# A nanobody on the exposed strands of a bacterial S24 peptidase

The surface covered by the nanobody was a largely hydrophobic patch of β-strands on a putative bacterial S24 peptidase, with exposed backbone and charged residues around its rim.

Target sequence: MRLILIDGDSMEPTLRSGDQVIVNVARRSPSPPGIFIVFDGLGLVAKQIEVIANSEPPRVHIISTNRRNPTYERTLDEINIIGHVIWYGRRL

Starting nanobody: EVQLLESGGGLVQAGDSLRLSCAASGRTSSIYTMGWFRQAPGKEREFVAAIRWSSGRTYYADSVKGRFTISRDNAKNTVYLQMNSLKPEDTAIYYCAADTTGKNLILLMAEDYDYWGQGTQVTVSS

Predicted structure:
């Protein structure tokens, strides 16, 4: 398990800057759907990941819940999933 | 590669202030976050403070909030830790760390940082 702070707005309103998250680094499968820490080629980010049904090779949607950020698609083999976000906490 | 060099440690009395510096060199353009950790004798290395390199946003452990201030000078590739109202409990080796992976994240666990300075001793006597 890893403890991480969110710093950015790409997952608003679901996750906000300053939120603490717990990451299960043993789970790297994107099924069932959820929020994951991924390496996007430049660094680690939080994204929502959903497998596209009936895709061959398997493809996923990589989703920022902030609508200003685009959803995009990759094959499952192209993405580097670090772990699954299983909890978040927010100070008021 | 990133190299980090701390300075500014020393022996002070409770209530005193001290400023630590950490100079970064090498591939400093890859740094997302600079942080300070500390290790007291017989304890694990613990998070103290972090600063995001591009935005300047800061984060602090609860134990130092209000007393310590992290800051940066990007022209000198240097971060500072201003430590005010020092207590004997603040006695530790203070380590500078750099993270080149957390694009939109701040890593809070020492084992997740790959670049470290050698440490500088801070001793606070009563």
């Amino acid at each position: 398990m890893r403890l991480i702070l969110i710093d950015g707005d790409s997952m608003e309103p679901t996750l906000r800057s300053g939120d603490q998250v717990i990451v299960n680094v043993a789970r790297r499968s994107p099924s069932p759907p959820g929020i994951f820490i991924v390496f996007d080629g430049l660094g680690l980010v939080a994204k929502q990941i959903e497998v596209i049904a009936n895709s061959e090779p398997p493809r996923v949607h990589i989703i920022s819940t902030n609508r200003r950020n685009p959803t995009y698609e990759r094959t499952l083999d192209e993405i580097n999933i670090i772990g699954h976000v299983i909890w978040y906490g927010r100070r008021l | 590669e990133v190299q980090l060099l701390e300075s500014g440690g020393g022996l002070v009395q409770a209530g005193d202030s001290l400023r630590l510096s950490c100079a970064a060199s090498g591939r400093t353009s890859s740094i997302y976050t600079m942080g300070w950790f500390r290790q007291a004798p017989g304890k694990e290395r613990e998070f103290v403070a972090a600063i995001r390199w591009s935005s300047g946003r800061t984060y602090y452990a609860d134990s130092v909030k209000g007393r310590f201030t992290i800051s940066r000078d990007n022209a000198k590739n240097t971060v500072y830790l201003q430590m005010n109202s020092l207590k004997p409990e603040d006695t530790a080796i203070y380590y500078c760390a750099a993270d080149t992976t957390g694009k939109n994240l701040i890593l809070l666990m020492a084992e997740d940082y790959d670049y470290w300075g050698q440490g500088t001793q801070v001793t606070v006597s009563s």

All structures and binding changes described here are computational predictions, not experimental observations. Numbering runs sequentially along each chain and follows no antibody scheme.

CDR3 made most of the starting contacts. It hydrogen-bonded through its backbone to target L5, D7 and L44, and set L105 among target I4, I6, I37, L44 and V45. At the rim, binder R52 and R57 paired with target D7, K103 with target D40, and E111 and D112 with target R2. Each variant was compared with its parent, the best design up to that point.

## 1. R57K+I106V+M109V

The calculation strongly disfavored this variant. It gave no reliable pose, so only the parent's contacts offered clues. Binder R57 in CDR2 had formed a salt bridge with target D7, while in CDR3, I106 lay against target L5 and D7, and M109 against R2 and L3. Lysine keeps the charge but has less reach than arginine, which may have mattered.

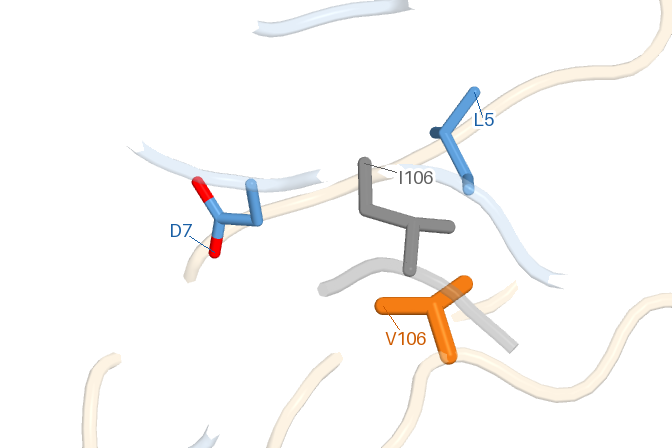
I106V beside target L5 and D7, with the old side chain gray, the new one orange and target residues blue. Only one of the repeated predictions is pictured each time, with dashes for its possible hydrogen bonds; the text follows the consensus of the predictions, so the two can differ.

## 2. Y32F+L105I+I106V+M109D

This combination was also heavily disfavored. Without its hydroxyl, CDR1 residue 32 lost its hydrogen bond to the backbone of target L42 and only grazed that residue. I105 kept target I4, I37 and L44 but gave up I6 and V45. V106 held on to target L5, and D109 traded packing for a salt bridge with target R2. The lost hydrogen bond was a plausible cost, though not an isolated one.

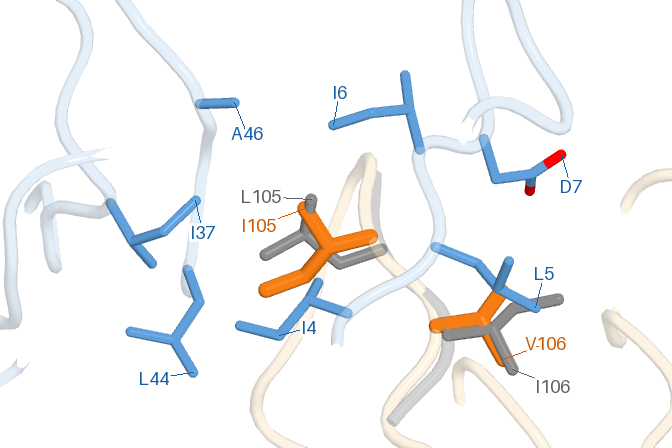
L105I and I106V with target I4, L5, I6, D7, I37, L44 and A46.

## 3. T101R+K103G+N104G

These CDR3 changes were disfavored by a wide margin, and the binder could not be placed with confidence. All these positions had hydrogen-bonded to the backbone of target L44, and K103 had also paired with target D40 and rested against G43 and V45. Removing the lysine side chain, and leaving a run of glycines at 102–104, probably loosened the loop.

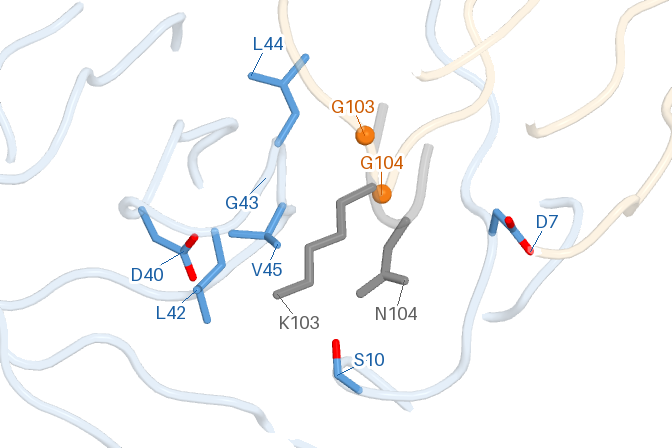
N104G and K103G near target D7, D40, L44 and V45.

## 4. R52K+R57Y+L108M+D112G

The calculation came down hard against this set. No dependable complex emerged. Tyrosine could not reproduce the salt bridge from R57 to target D7, nor glycine the one from D112 to target R2. Those losses seemed likelier causes than the milder changes at R52, another D7 partner, and L108, which had covered target L3, I4 and L5.

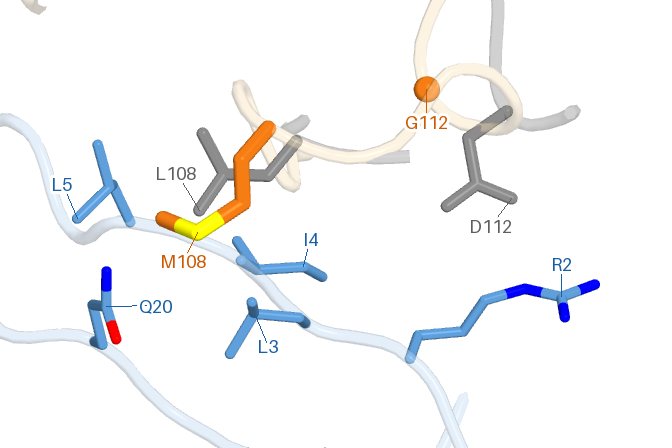
L108M and D112G overlaid on the parent's pose, with target R2, L3, I4, L5 and Q20.

## 5. G102F+L107E+M109V

Here too the variant was strongly disfavored, with its position on the target unresolved. Binder G102 had only brushed target L44, and a phenyl ring may have been too bulky for that part of the loop. L107E put a charge where leucine had met hydrophobic target I4, while M109V shortened the side chain next to target R2 and L3.

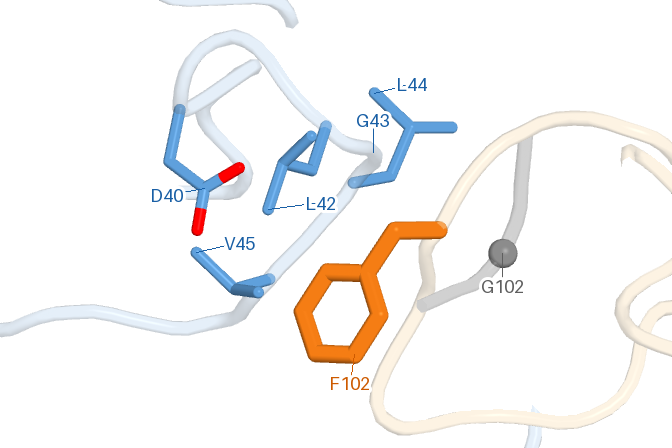
G102F overlaid on the parent's pose, with target D40, L42, G43, L44 and V45.

## 6. T101K+I106V+L107F

This variant was favored by the calculation and became the parent. K101 preserved the backbone bond and packing with target L44. V106 no longer touched target D7 but kept its hold on L5. F107 extended from target I4 to L44, and the unchanged binder L108 picked up target Q20. Broader hydrophobic coverage by the ring was a reasonable explanation, although the changes were not separated.

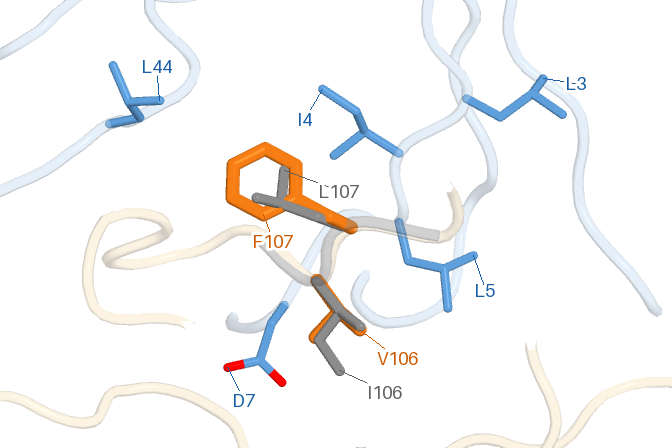
I106V and L107F with target L3, I4, L5, D7 and L44.

## 7. R57S+L105A+L108F

Relative to the new parent, this set was sharply disfavored. Its pose was uncertain. Serine removed the charge facing target D7, and alanine probably left a gap among target I4, I37, L44 and V45. Phenylalanine added bulk where binder L108 had fitted against target L3, L5 and Q20.

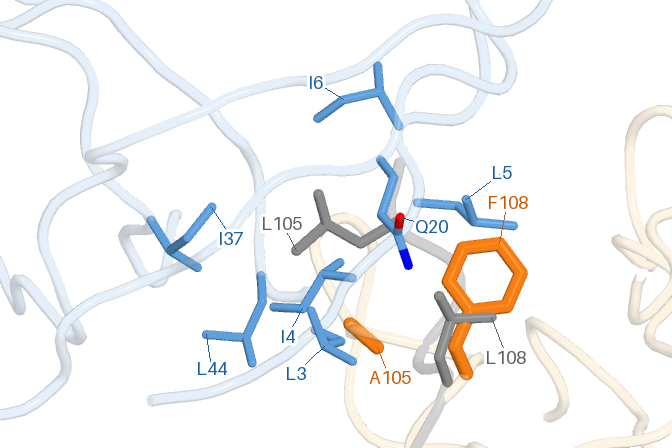
L105A and L108F overlaid on the parent's pose, with target residues including L3, I4, L5, I37 and L44.

## 8. L105Y+V106T+F107V

The calculation strongly disfavored these adjacent changes and settled on no binding mode. Tyrosine brought a large, polar-tipped ring to the aliphatic patch around target I37. Threonine put a hydroxyl beside target L5, and valine was probably too short to span target I4 and L44 as F107 had.

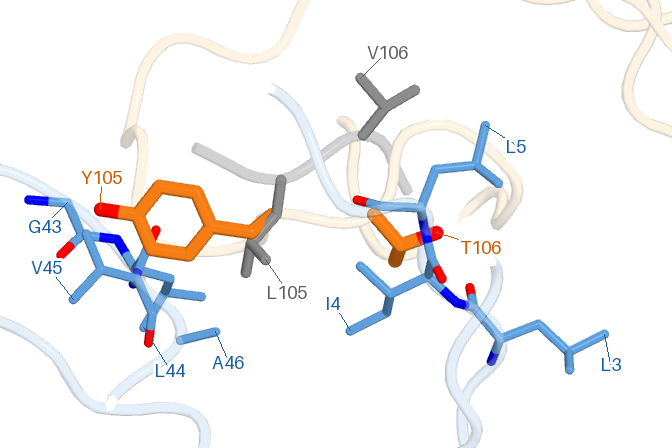
L105Y and V106T overlaid on the parent's pose, with target residues including I4, L5, L44 and V45.

## 9. Y32F+L105M+L108F+D112E

Although chemically conservative, this combination was greatly disfavored. No trustworthy pose was found. Y32F again removed the hydroxyl that bonded to target L42. The other changes reshaped the side chains facing the target's I37 patch, L3 and L5, and R2, and the old contacts could not single out a cause.

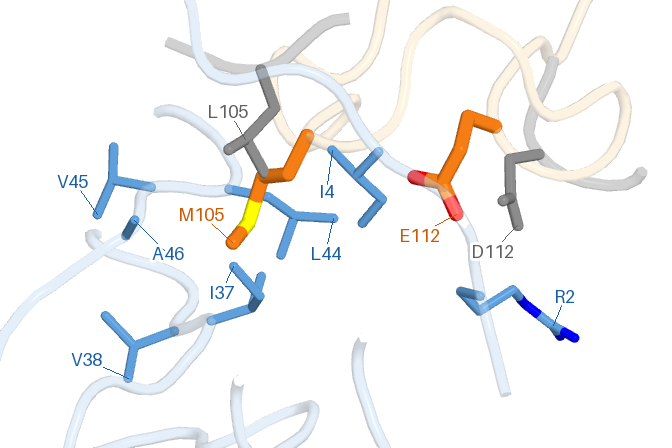
L105M and D112E overlaid on the parent's pose, with target residues including R2, I4, I37 and L44.

## 10. Y59S+L105I+F107Y+L108K

This variant was far less favored than its parent and had no well-defined pose. Y59 in CDR2 had lain across target L5, D7 and G18 and hydrogen-bonded to D7 and S17, a reach that serine lacks. Alongside the small shape change at 105, Y107 and K108 brought polar groups to the target's hydrophobic L3–L5 strand, probably a further cost.

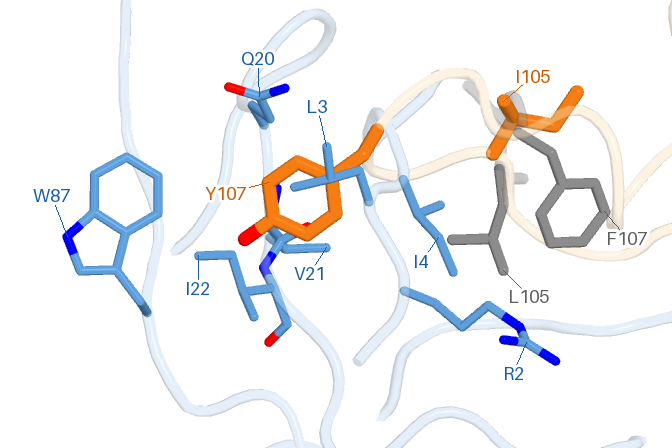
L105I and F107Y overlaid on the parent's pose, with target residues including R2, L3, I4 and Q20.

## 11. Y32H+R57L+Y59T+E111I

The calculation disfavored this set by a large margin. The binder shifted: T59 now sat against target G41 and L42, bonding to the G41 backbone, while L57 and I111 only skimmed target L42 and R74, respectively. H32 had no stable partner. The salt bridges from 57 to target D7 and from 111 to target R2 were gone, and K101 and N104 lost contacts with target L44 and V45. This suggested that the polar rim contacts helped hold CDR3 in register.

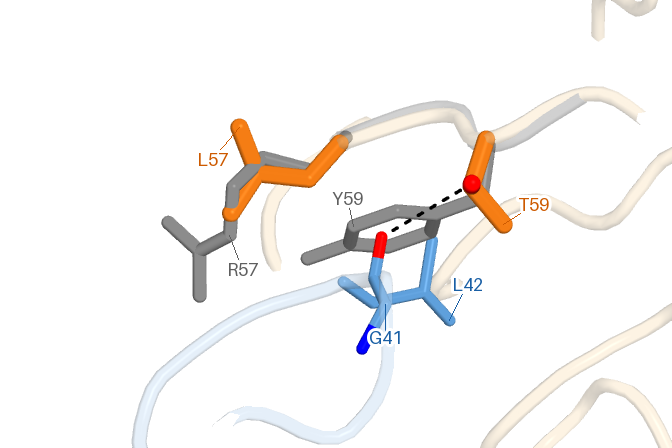
Y59T and R57L with target G41 and L42, the parent overlaid on the variant's pose.

## 12. R52K+N104G+M109D

These changes were favored, and all were carried forward. K52 still touched target D7, though without a salt bridge in this model. G104 kept the backbone bonds to target D7 and L44 but shed the asparagine's contacts with S10, V45 and A46. D109 gained a salt bridge with target R2, and Y32 now also leaned on target L42. Meanwhile, binder L105 lost target V45, and L108 lost Q20 and its backbone bond to L3. With so much given up, the contacts did not readily explain the gain.

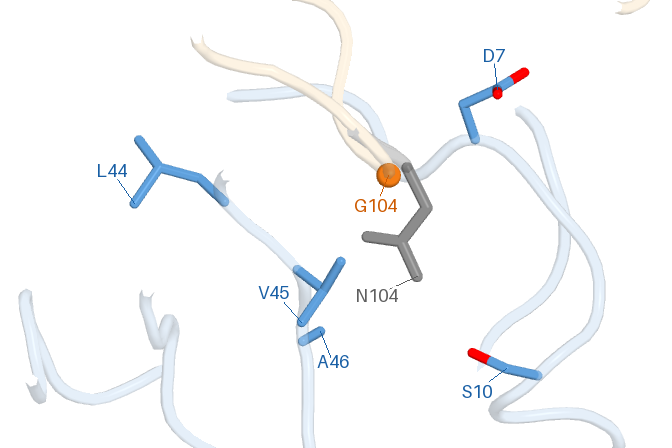
N104G with target D7, S10, L44, V45 and A46.

## 13. S54R+L105I+L108V

The calculation strongly disfavored this variant, leaving its pose undetermined. S54 in CDR2 had made no steady contact with the target. The aliphatic swaps affected residue 105, facing target I4, I37 and L44, and residue 108, facing L3 and L5. Nothing in those contacts accounted for so large a drop.

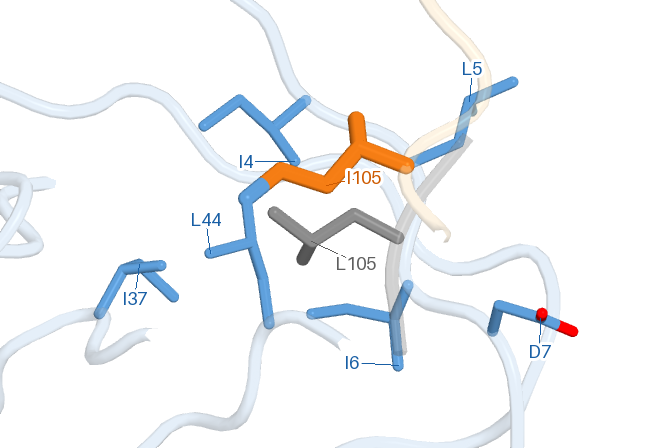
L105I with target I4, L5, I6, D7, I37 and L44.

## 14. Y59N+V106D+F107R+L108F

This set was heavily disfavored as well. No credible docking was obtained. Asparagine removed the ring that covered target L5, D7 and G18, and F108 again added bulk beside target L3 and L5. D106 and R107 placed charges against target L5 and I4, where burying them would probably be costly.

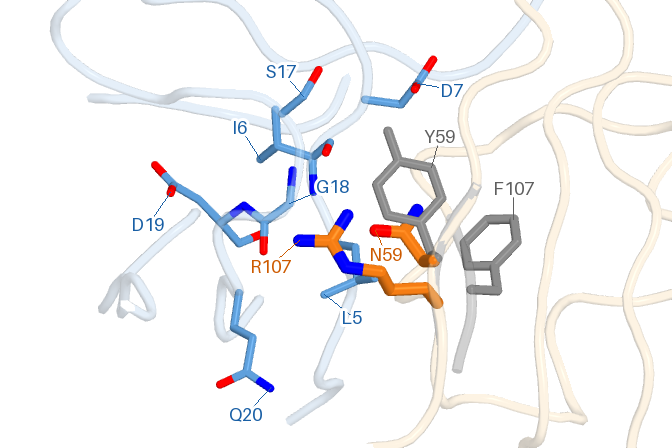
Y59N and F107R overlaid on the parent's pose, with target residues including L5, D7, S17 and G18.

## 15. K52M+L105F+L108S+D109G

Again the calculation strongly disfavored the variant and could not orient it reliably. The changes removed a positive charge near target D7 and a negative one near target R2. Phenylalanine may also have crowded the target's I4, I37 and L44 patch, while serine offered little hydrophobic surface to L3 and L5.

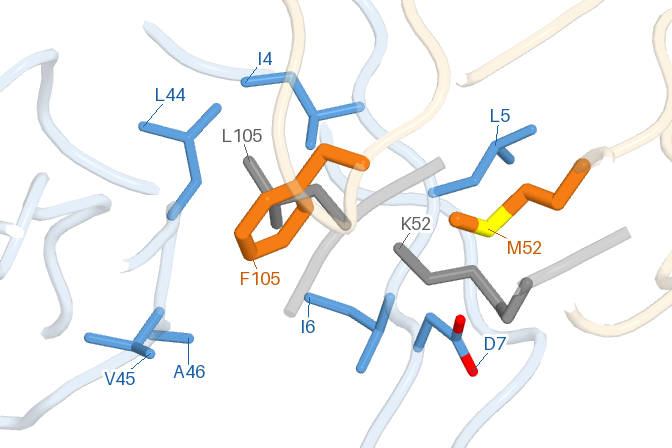
L105F and K52M with target residues including I4, L5, D7 and L44.

## 16. T100I+G102S+L105I+L108V

This combination was favored over the parent and was kept. I105 and V108 met the same target residues as the leucines had, I100 made no lasting contact, and S102 only brushed target L44. The sole gain was a restored hydrogen bond from binder Y59 to target S17.

Variant 13 had carried L105I+L108V on the same parent, so that pair was not harmful in every setting. Either S54R had hurt there, or T100I+G102S helped here, perhaps by shaping the loop.

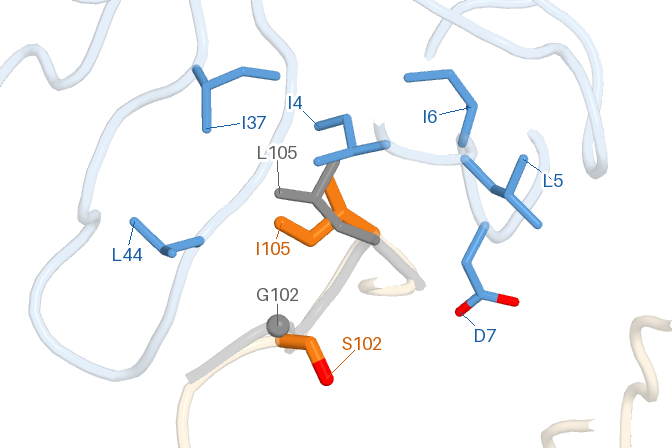
L105I and G102S with target I4, L5, I6, D7, I37 and L44.

## What the target wants from a binder

Variant 16 was the best design overall, combining the changes from variants 6, 12 and 16. The calculation strongly favored it over the start and modelled its interface with confidence.

Final nanobody: EVQLLESGGGLVQAGDSLRLSCAASGRTSSIYTMGWFRQAPGKEREFVAAIKWSSGRTYYADSVKGRFTISRDNAKNTVYLQMNSLKPEDTAIYYCAADIKSKGIVFVDAEDYDYWGQGTQVTVSS

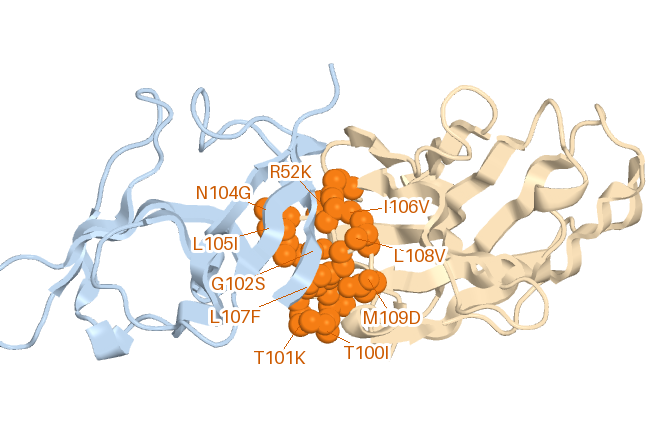
The final complex, with the target pale blue, the binder pale orange and side chains that differ from the start shown as orange spheres.

The predictions favor a CDR3 whose backbone bonds to target L44, D7 and L5 through binder positions 101, 103, 104 and 106, followed along the loop by well-fitted hydrophobic side chains. That means leucine or isoleucine at 105 for target I4, I37 and L44, valine or isoleucine at 106 for L5, phenylalanine or leucine at 107 for I4, and leucine or valine at 108 for L3 and L5.

Around this core, they favor complementary charges: K52 or R52 together with R57 for target D7, K103 for target D40, and E111 and D112 for target R2. In the final model K52 did form a salt bridge with D7, whereas D109 no longer paired with R2. Tyrosines suit binder position 32, against target L42, and position 59, against target L5, D7, S17 and G18.

The predictions argue against polar or charged side chains at 105–108, aromatic rings at 105 or 108, and replacing Y32, R57 or Y59. Every variant carried several changes, so these preferences rest on recurring patterns rather than on isolated effects.